# Nanobody mutants against a CoA-binding domain-containing protein

The target was a CoA-binding domain-containing protein from Pseudomonadota, possibly a single domain of it.

Target sequence: MGKGNAEMVIGLRRDPGFGPVVMVGMGGILIEVQKDVVFHRAPVSESEAARMLDQLKSKQILNGVRGAPPVDRAALCRMIAAVSRFGAASGDWLQELDLNPVLAGPDGAIAVDCLLISDS

Starting nanobody, numbered sequentially along the chain: QVKLEESGGGLVQAGGSLRLSCAASGRTSNLDAFGWFRQTPGKERELVAAILEGIGVTHYADSVKGRFTISRDNAKSTVYLQMNSLKPEDTAVYYCAALDTEGYYNYWGPGTQVTVSS

The two are predicted to dock like this:
Amino acid sequence: MGKGNAEMVIGLRRDPGFGPVVMVGMGGILIEVQKDVVFHRAPVSESEAARMLDQLKSKQILNGVRGAPPVDRAALCRMIAAVSRFGAASGDWLQELDLNPVLAGPDGAIAVDCLLISDS
Amino acid sequence: QVKLEESGGGLVQAGGSLRLSCAASGRTSNLDAFGWFRQTPGKERELVAAILEGIGVTHYADSVKGRFTISRDNAKSTVYLQMNSLKPEDTAVYYCAALDTEGYYNYWGPGTQVTVSS
């Protein structure tokens, strides 16, 4: 739970050309300085979510750092996929959803905070 | 198969409150989200509020933000819509719906009428 947590961001944005797009990134300074994010058209399957995680620059953090056990990748991928399906089903009124931070650890993934922006 | 059943609708004066309940039964483990939709005669159903399963992230239509709250009882398979500061334009049939892993709201309750008098 607290031990081994990776901070992540899972987002959904509405792109004028592509429609809903899901995003996953490493949290904190990594997303700002290294731009360590991966995008995919929503919805995504769990296997597509796994491939998104494999494209992260800092993907090795998910295997555990400083002796921590690996994160539960299946739980993280389920969350990414569920967010992406929610976005795809939300039509034009959902413009932006950010889950930040998402704490991913060996016992699962928990979204600690969220921001949602919609148009009427 | 998932079955949804709404309750709690009725007649209320403007400025009043109602709490809608949606009981879910069956194979609910494969659902991504629950939503409350509403429909007035001659119009298409519109999403009012939604909640992601497990995560608890909520979303609201602009017309109800700050007045309506969607919530989930983790101990029961029940989704709520708390409706405060009701207006006559909130009058509609309210439907509970569930988003499945194919990305569609494929499960719907029969609806419950909410009528807000001025």
């Amino acid at each position: 739970m607290g031990k081994g947590n990776a901070e992540m961001v899972i987002g959904l944005r509405r792109d004028p050309g592509f429609g809903p797009v899901v995003m996953v990134g490493m949290g904190g300074i990594l997303i700002e300085v290294q731009k360590d994010v991966v995008f995919h058209r929503a919805p995504v399957s769990e296997s597509e979510a796994a491939r998104m995680l494999d494209q992260l620059k800092s993907k090795q953090i998910l295997n555990g750092v400083r002796g921590a056990p690996p994160v539960d990748r299946a739980a993280l991928c389920r969350m990414i996929a569920a967010v992406s399906r929610f976005g795809a089903a939300s039509g034009d009124w959902l413009q932006e959803l950010d889950l930040n931070p998402v704490l991913a650890g060996p016992d699962g993934a928990i979204a600690v905070d969220c921001l949602l922006i919609s148009d009427s | 198969q998932v079955k949804l059943e709404e309750s709690g609708g009725g007649l209320v004066q403007a400025g009043g409150s109602l709490r809608l309940s949606c009981a879910a039964s069956g194979r609910t483990s494969n659902l991504d989200a629950f939503g409350w939709f509403r429909q007035t005669p001659g119009k298409e159903r519109e999403l009012v509020a939604a909640i992601l399963e497990g995560i608890g992230v909520t979303h609201y239509a602009d017309s109800v933000k700050g007045r309506f709250t969607i919530s989930r009882d983790n101990a029961k398979s029940t989704v709520y819509l708390q409706m405060n500061s009701l207006k006559p334009e909130d009058t509609a049939v309210y439907y509970c719906a569930a988003l499945d892993t194919e990305g569609y709201y494929n499960y719907w309750g029969p609806g419950t009428q909410v009528t807000v008098s001025s």

All structures and binding effects described here were computed, and none was measured at the bench.

## CDR1 and CDR2 along the target helix

The first mutant carried p.Ile55Val in CDR2, where the isoleucine lay against target Met79 and Leu99. Predicted binding was improved, and this became the parent sequence, the best design so far and the base for further mutations. Valine kept both contacts with one carbon fewer, so it may simply have fitted this hydrophobic spot more comfortably.

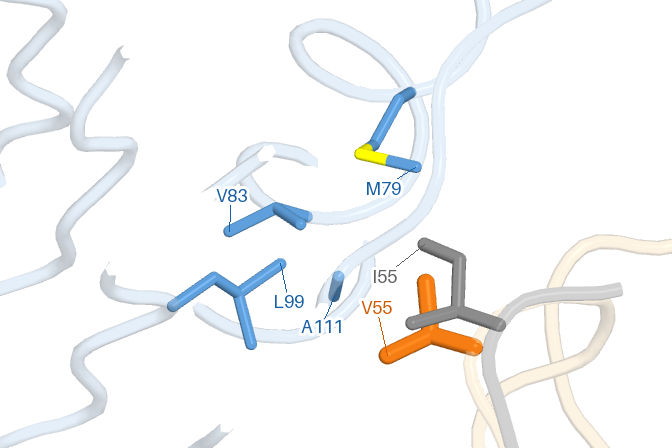
The p.Ile55Val mutation beside target Met79, Val83, Leu99 and Ala111, with the old side chain gray, the new one orange and target residues blue. Dashes in these pictures mark polar contacts in a single prediction; the discussion ignores those that don't recur across predictions.

The next mutant combined p.Asp32Leu in CDR1 with p.Ala50Ile and p.Val55Trp in CDR2. Asp32 had touched target Ala82 and formed a salt bridge with Arg85, Ala50 had met Phe86, and Val55 had met target Met79 and Leu99. Predicted binding was sharply reduced, and the complex could not be modelled reliably. The lost charge or the added bulk could have been responsible.

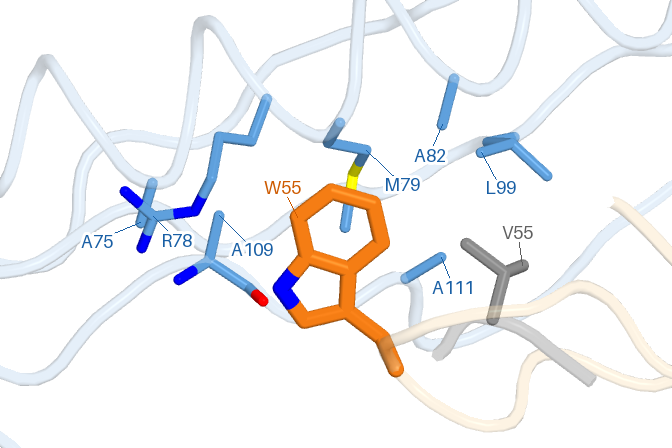
The p.Val55Trp mutation with target Arg78, Met79, Ala82 and Leu99.

On its own, p.Asp32Trp replaced the same partner of target Ala82 and Arg85. This greatly reduced predicted binding and left the docking uncertain. Tryptophan cannot form a salt bridge, so the arginine probably needed its acidic partner, although the large ring may also have been hard to accommodate.

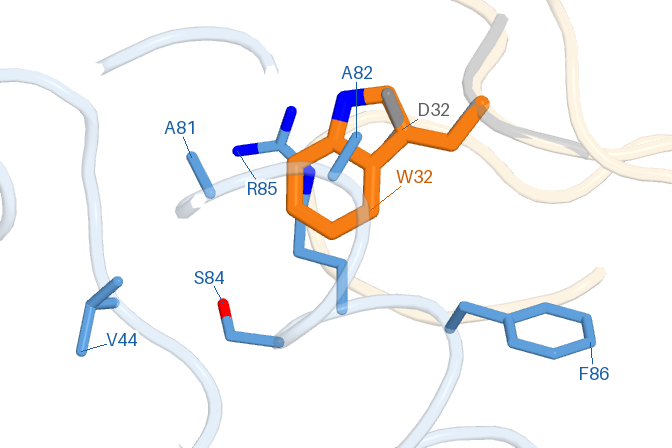
The p.Asp32Trp mutant laid onto the earlier pose, near target Ala82, Arg85 and Phe86.

## Around target Phe86

In CDR3, p.Leu99Gln changed a binder leucine that rested on target Phe86 and Ala89. Predicted binding was strongly reduced, with no trustworthy placement of the nanobody. An amide was presumably a poor substitute for hydrocarbon against these two nonpolar side chains.

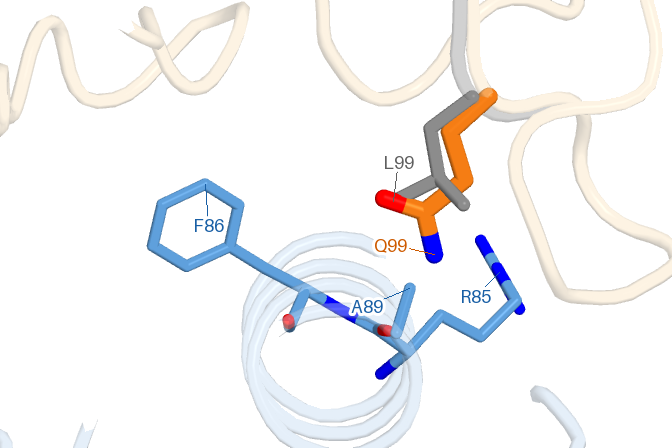
The binder's p.Leu99Gln mutation with target Arg85, Phe86 and Ala89.

Three mutations then came together, one per CDR: p.Ala33Phe, p.Thr58Met and p.Thr101Asp. Ala33 had contacted target Phe86, Thr58 had grazed Leu116, and Thr101 had leaned on Arg85. The set left predicted binding much reduced and gave no dependable model. Crowding between two phenylalanines was one possibility, but no mutation could be singled out.

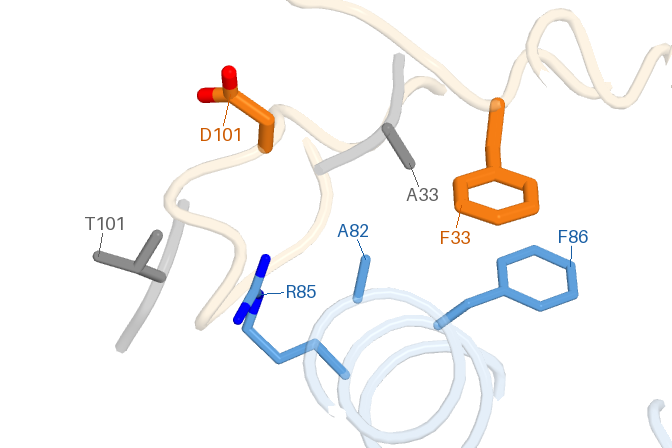
The p.Ala33Phe and p.Thr101Asp mutations near target Ala82, Arg85 and Phe86.

The CDR2 mutation p.Leu52Lys altered a side chain that sat against target Val83 and Phe86 in the parent sequence. Again predicted binding was greatly reduced, and the binding mode was unresolved. Burying a charge on this greasy face of the helix would probably have been costly.

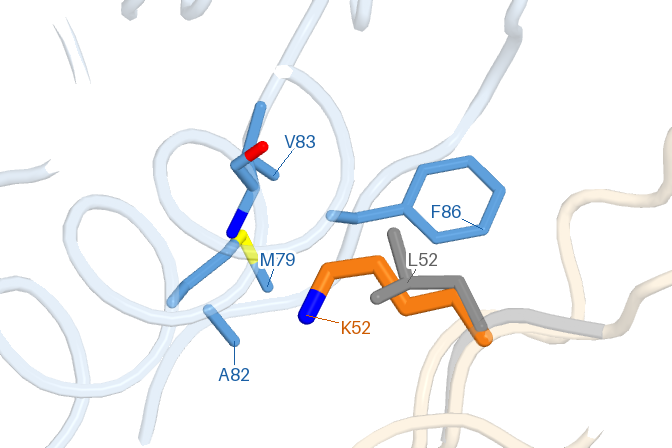
The p.Leu52Lys mutant laid onto the earlier pose, with target Met79, Ala82, Val83 and Phe86.

## The target strands and neighbouring helix

At the far end of CDR2, p.His59Val replaced a histidine touching target Trp93 and Leu116. Predicted binding was greatly improved, making this the parent sequence. Val59 retained only the Leu116 contact, and the nanobody shifted. Binder Val55 reached Val83, the backbone of binder Asp62 hydrogen-bonded to Ser118, and binder Lys65 bonded to the backbone of Leu116. Meanwhile, binder Asp32 left Ala82, and binder Ala33 and Ala50 left Phe86. The smaller side chain may have let the framework settle against the target's strand.

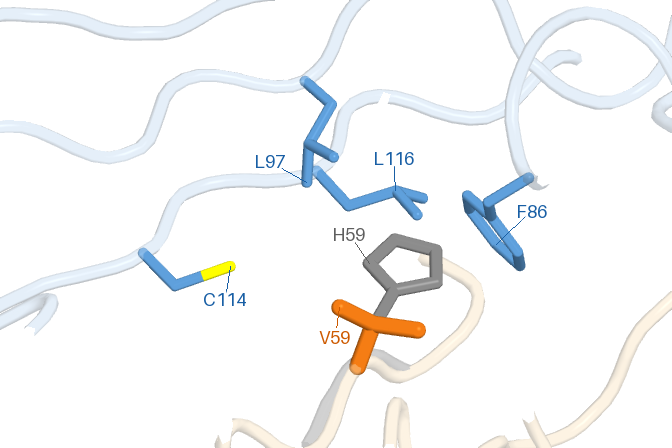
The p.His59Val mutation with target Phe86, Leu97, Cys114 and Leu116, the old binder laid onto the new pose.

Next came p.Leu52Phe, p.Gly54Ser and p.Thr101Pro together. Leu52 had lain on target Phe86, Gly54 had brushed Met79 and Ala82, and the backbone of Thr101 had hydrogen-bonded to Arg85. A large reduction in predicted binding followed, without a credible docked structure. Proline could have distorted CDR3, or the two larger residues could have crowded CDR2.

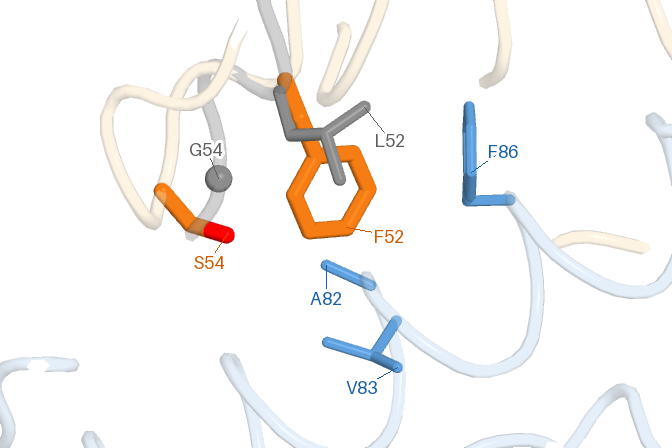
The p.Leu52Phe and p.Gly54Ser mutations beside target Ala82, Val83 and Phe86.

Another mutant joined p.Val55Tyr to the CDR3 mutations p.Gly103Asp and p.Tyr105Ile. Val55 had contacted target Met79, Val83 and Leu99, Gly103 had skimmed Arg85 and Ala89, and Tyr105 had rested on Ala89. Predicted binding was markedly reduced. Tyr55 lay along target Arg78, Met79 and Ala82, while neither new CDR3 residue made a lasting contact. The nanobody moved, gaining contacts with target Arg85, Phe86 and Leu97 but losing the Asp32 salt bridge and the hydrogen bonds from binder Asp62 and Lys65. Those polar losses plausibly outweighed the gains, whichever mutation caused them.

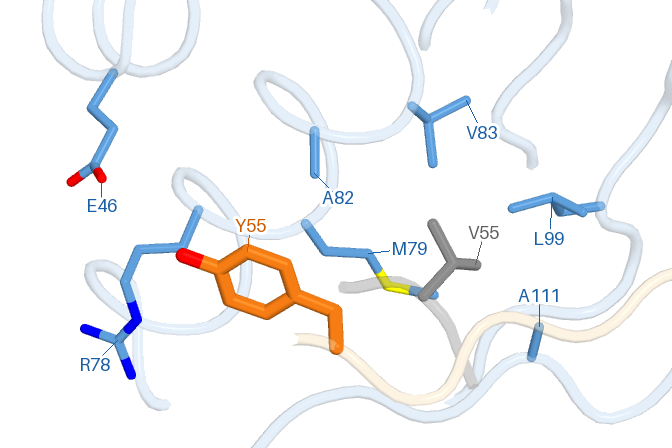
The p.Val55Tyr mutation with target Arg78, Met79, Ala82, Val83 and Leu99.

The following mutant combined p.Ala33Thr, the reversion p.Val59His and p.Leu99Val. Ala33 had no stable target contact by then, Val59 touched target Leu116, and binder Leu99 touched Phe86. Predicted binding was improved, and all three passed into the parent sequence. In a shifted pose, Thr33 met target Phe86, His59 met Trp93, and Val99 met Ala89. Binder Asp32 regained Ala82 and Leu52 gained Ala82 and Val83, while Val55 left Val83 and the Asp62 and Lys65 hydrogen bonds disappeared. Closer packing on the helix may have compensated. Since valine had earlier beaten histidine at position 59, the preference there possibly depended on the accompanying mutations.

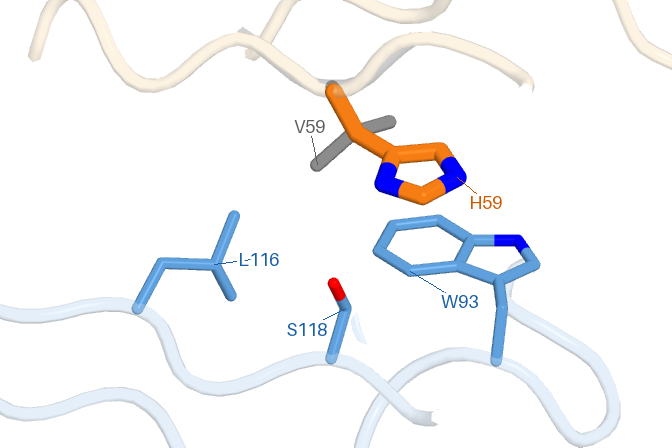
The p.Val59His mutation with target Trp93, Leu116 and Ser118, the old binder laid onto the new pose.

The mutations p.Val57Gln, p.Val99Ala and p.Asp100Gly were then made together. In CDR2, Val57 had nestled among target Phe86, Leu97 and Cys114; in CDR3, Val99 had contacted Ala89 and Asp100 had just reached Arg85. Predicted binding was heavily reduced. Gln57 kept Leu97 and Cys114 but traded Phe86 for Leu116, and Ala99 and Gly100 only grazed their partners. Binder Thr33 gained a hydrogen bond to the Phe86 backbone. Poorer hydrophobic packing or a floppier CDR3 might have explained the result.

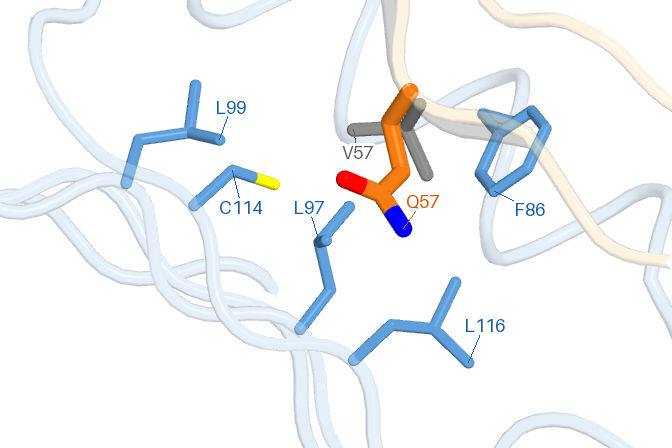
The p.Val57Gln mutation among target Phe86, Leu97, Leu99, Cys114 and Leu116.

With p.His59Phe, the histidine against target Trp93 became a purely hydrocarbon ring. Predicted binding was greatly reduced, and no convincing complex emerged. Because both valine and histidine had been accommodated, the likelier problem was the ring's size or shape rather than its hydrophobicity.

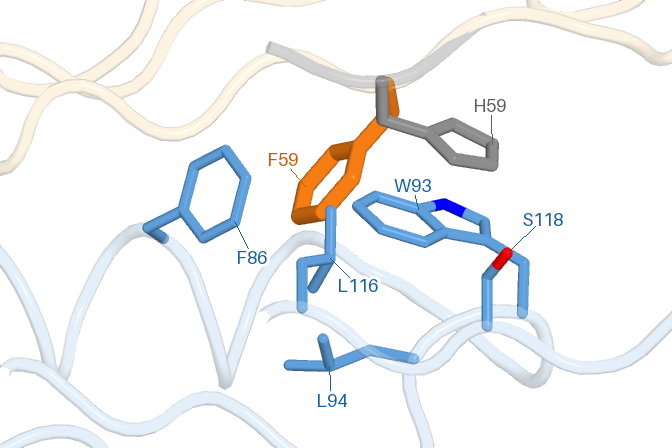
The p.His59Phe mutant laid onto the earlier pose, near target Phe86, Trp93, Leu116 and Ser118.

## The CDR3 rim and the helix face

The CDR3 mutation p.Glu102Leu changed a residue in only glancing contact with target Pro43. Predicted binding was essentially unchanged, and the parent sequence was retained. Leucine made the same marginal contact, suggesting that this position was too peripheral for the swap to matter.

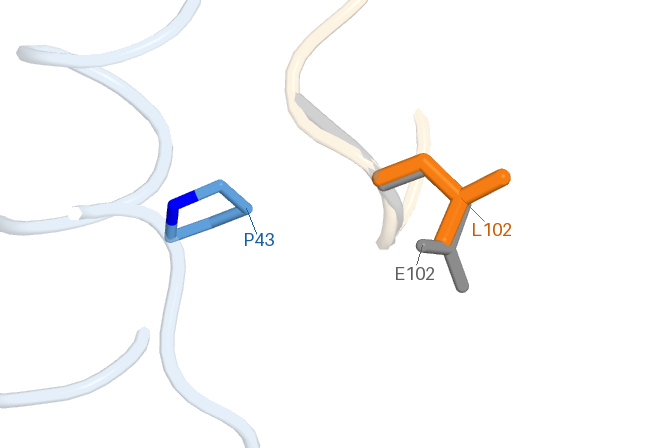
The p.Glu102Leu mutation near target Pro43.

A further mutant carried p.Ser29Phe, p.Val55Ile and p.Val99Gln. Ser29 in CDR1 had no persistent contact, Val55 touched target Leu99, and Val99 touched target Ala89. Together they substantially reduced predicted binding. Phe29 found no partner, Ile55 kept its contact, and Gln99 stayed on Ala89 while hydrogen-bonding to the Arg85 backbone. However, the backbone-to-backbone hydrogen bond between binder Gly103 and Ala89 was lost. Isoleucine at 55 and glutamine at 99 had each been disfavored in earlier single comparisons, so both may have contributed.

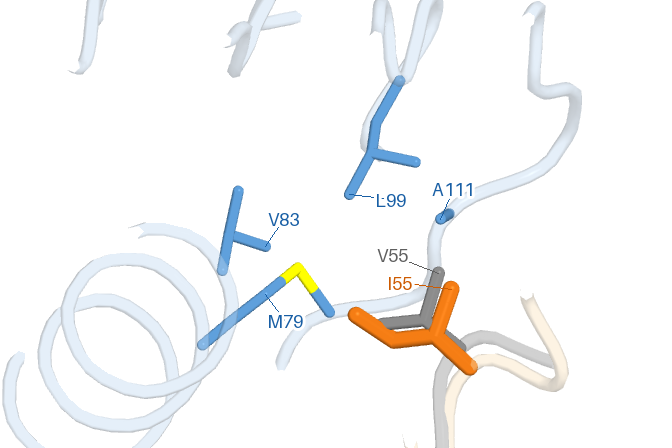
The p.Val55Ile mutation with target Met79, Val83, Leu99 and Ala111.

Then p.Ile51Thr in CDR2 was combined with p.Val99Ala and p.Gly103Asp. Ile51 had brushed target Phe86, Val99 had contacted Ala89, and Gly103 had made the backbone bond to Ala89. Predicted binding was severely reduced, and the nanobody's position was indeterminate. Both CDR3 mutations might have loosened the hold on Ala89, although neither was tested alone.

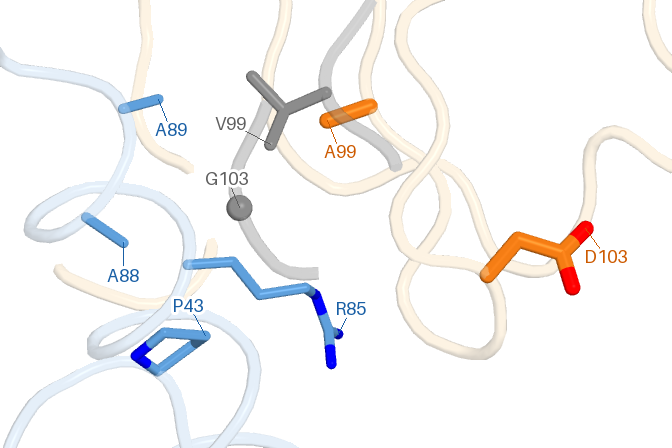
The p.Gly103Asp and p.Val99Ala mutations laid onto the earlier pose, near target Arg85, Ala88 and Ala89.

The single mutation p.Leu52Asn replaced the leucine spanning target Ala82, Val83 and Phe86. Predicted binding was reduced by a wide margin. Asparagine still touched Phe86 and hydrogen-bonded to the Ala82 backbone, but it lost Val83, and binder Val57 lost Cys114. As with lysine, a polar group apparently could not replace leucine's hydrophobic coverage.

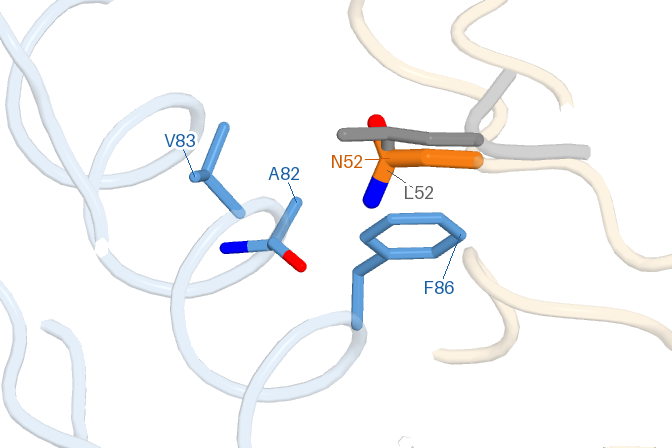
The p.Leu52Asn mutation with target Ala82, Val83 and Phe86.

## What the target wants from a binder

The best design overall differed from the start by p.Ala33Thr, p.Ile55Val and p.Leu99Val. Its predicted binding was greatly improved, and its interface was modelled with confidence.

Final nanobody: QVKLEESGGGLVQAGGSLRLSCAASGRTSNLDTFGWFRQTPGKERELVAAILEGVGVTHYADSVKGRFTISRDNAKSTVYLQMNSLKPEDTAVYYCAAVDTEGYYNYWGPGTQVTVSS

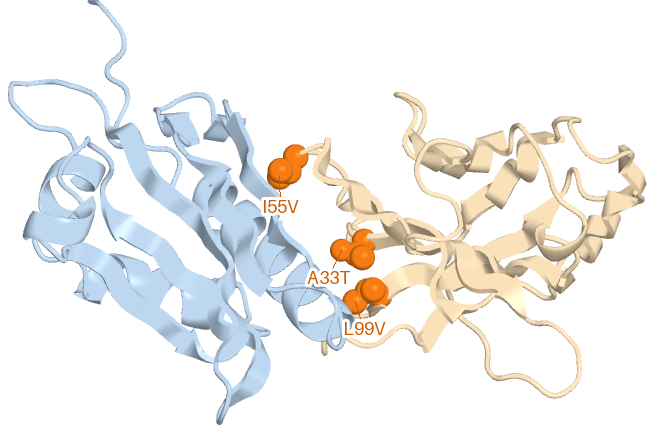
The final complex, with the target pale blue, the binder pale orange and side chains that differ from the start as orange spheres.

The predictions favored compact, mostly aliphatic side chains around target Phe86. Binder Leu52 covered Ala82, Val83 and Phe86, with Thr33 alongside. Binder Val57 bridged Phe86 to the strand residues Leu97 and Cys114, and Val55 met target Leu99.

At the edges, the models favored keeping Asp32 opposite target Arg85. Target Ala89 was held by binder Val99, Tyr105 and the backbone of Gly103, and target Trp93 by framework Leu47 and His59. Position 59 accepted histidine or valine in different poses, and position 102 tolerated either glutamate or leucine.

The clearest things to avoid in these predictions were polar or charged residues at binder position 52, glutamine at 99, tryptophan at 32 and phenylalanine at 59. Aromatic residues at 55, alanine at 99 and aspartate at 103 also looked unfavorable, but were seen only alongside other mutations.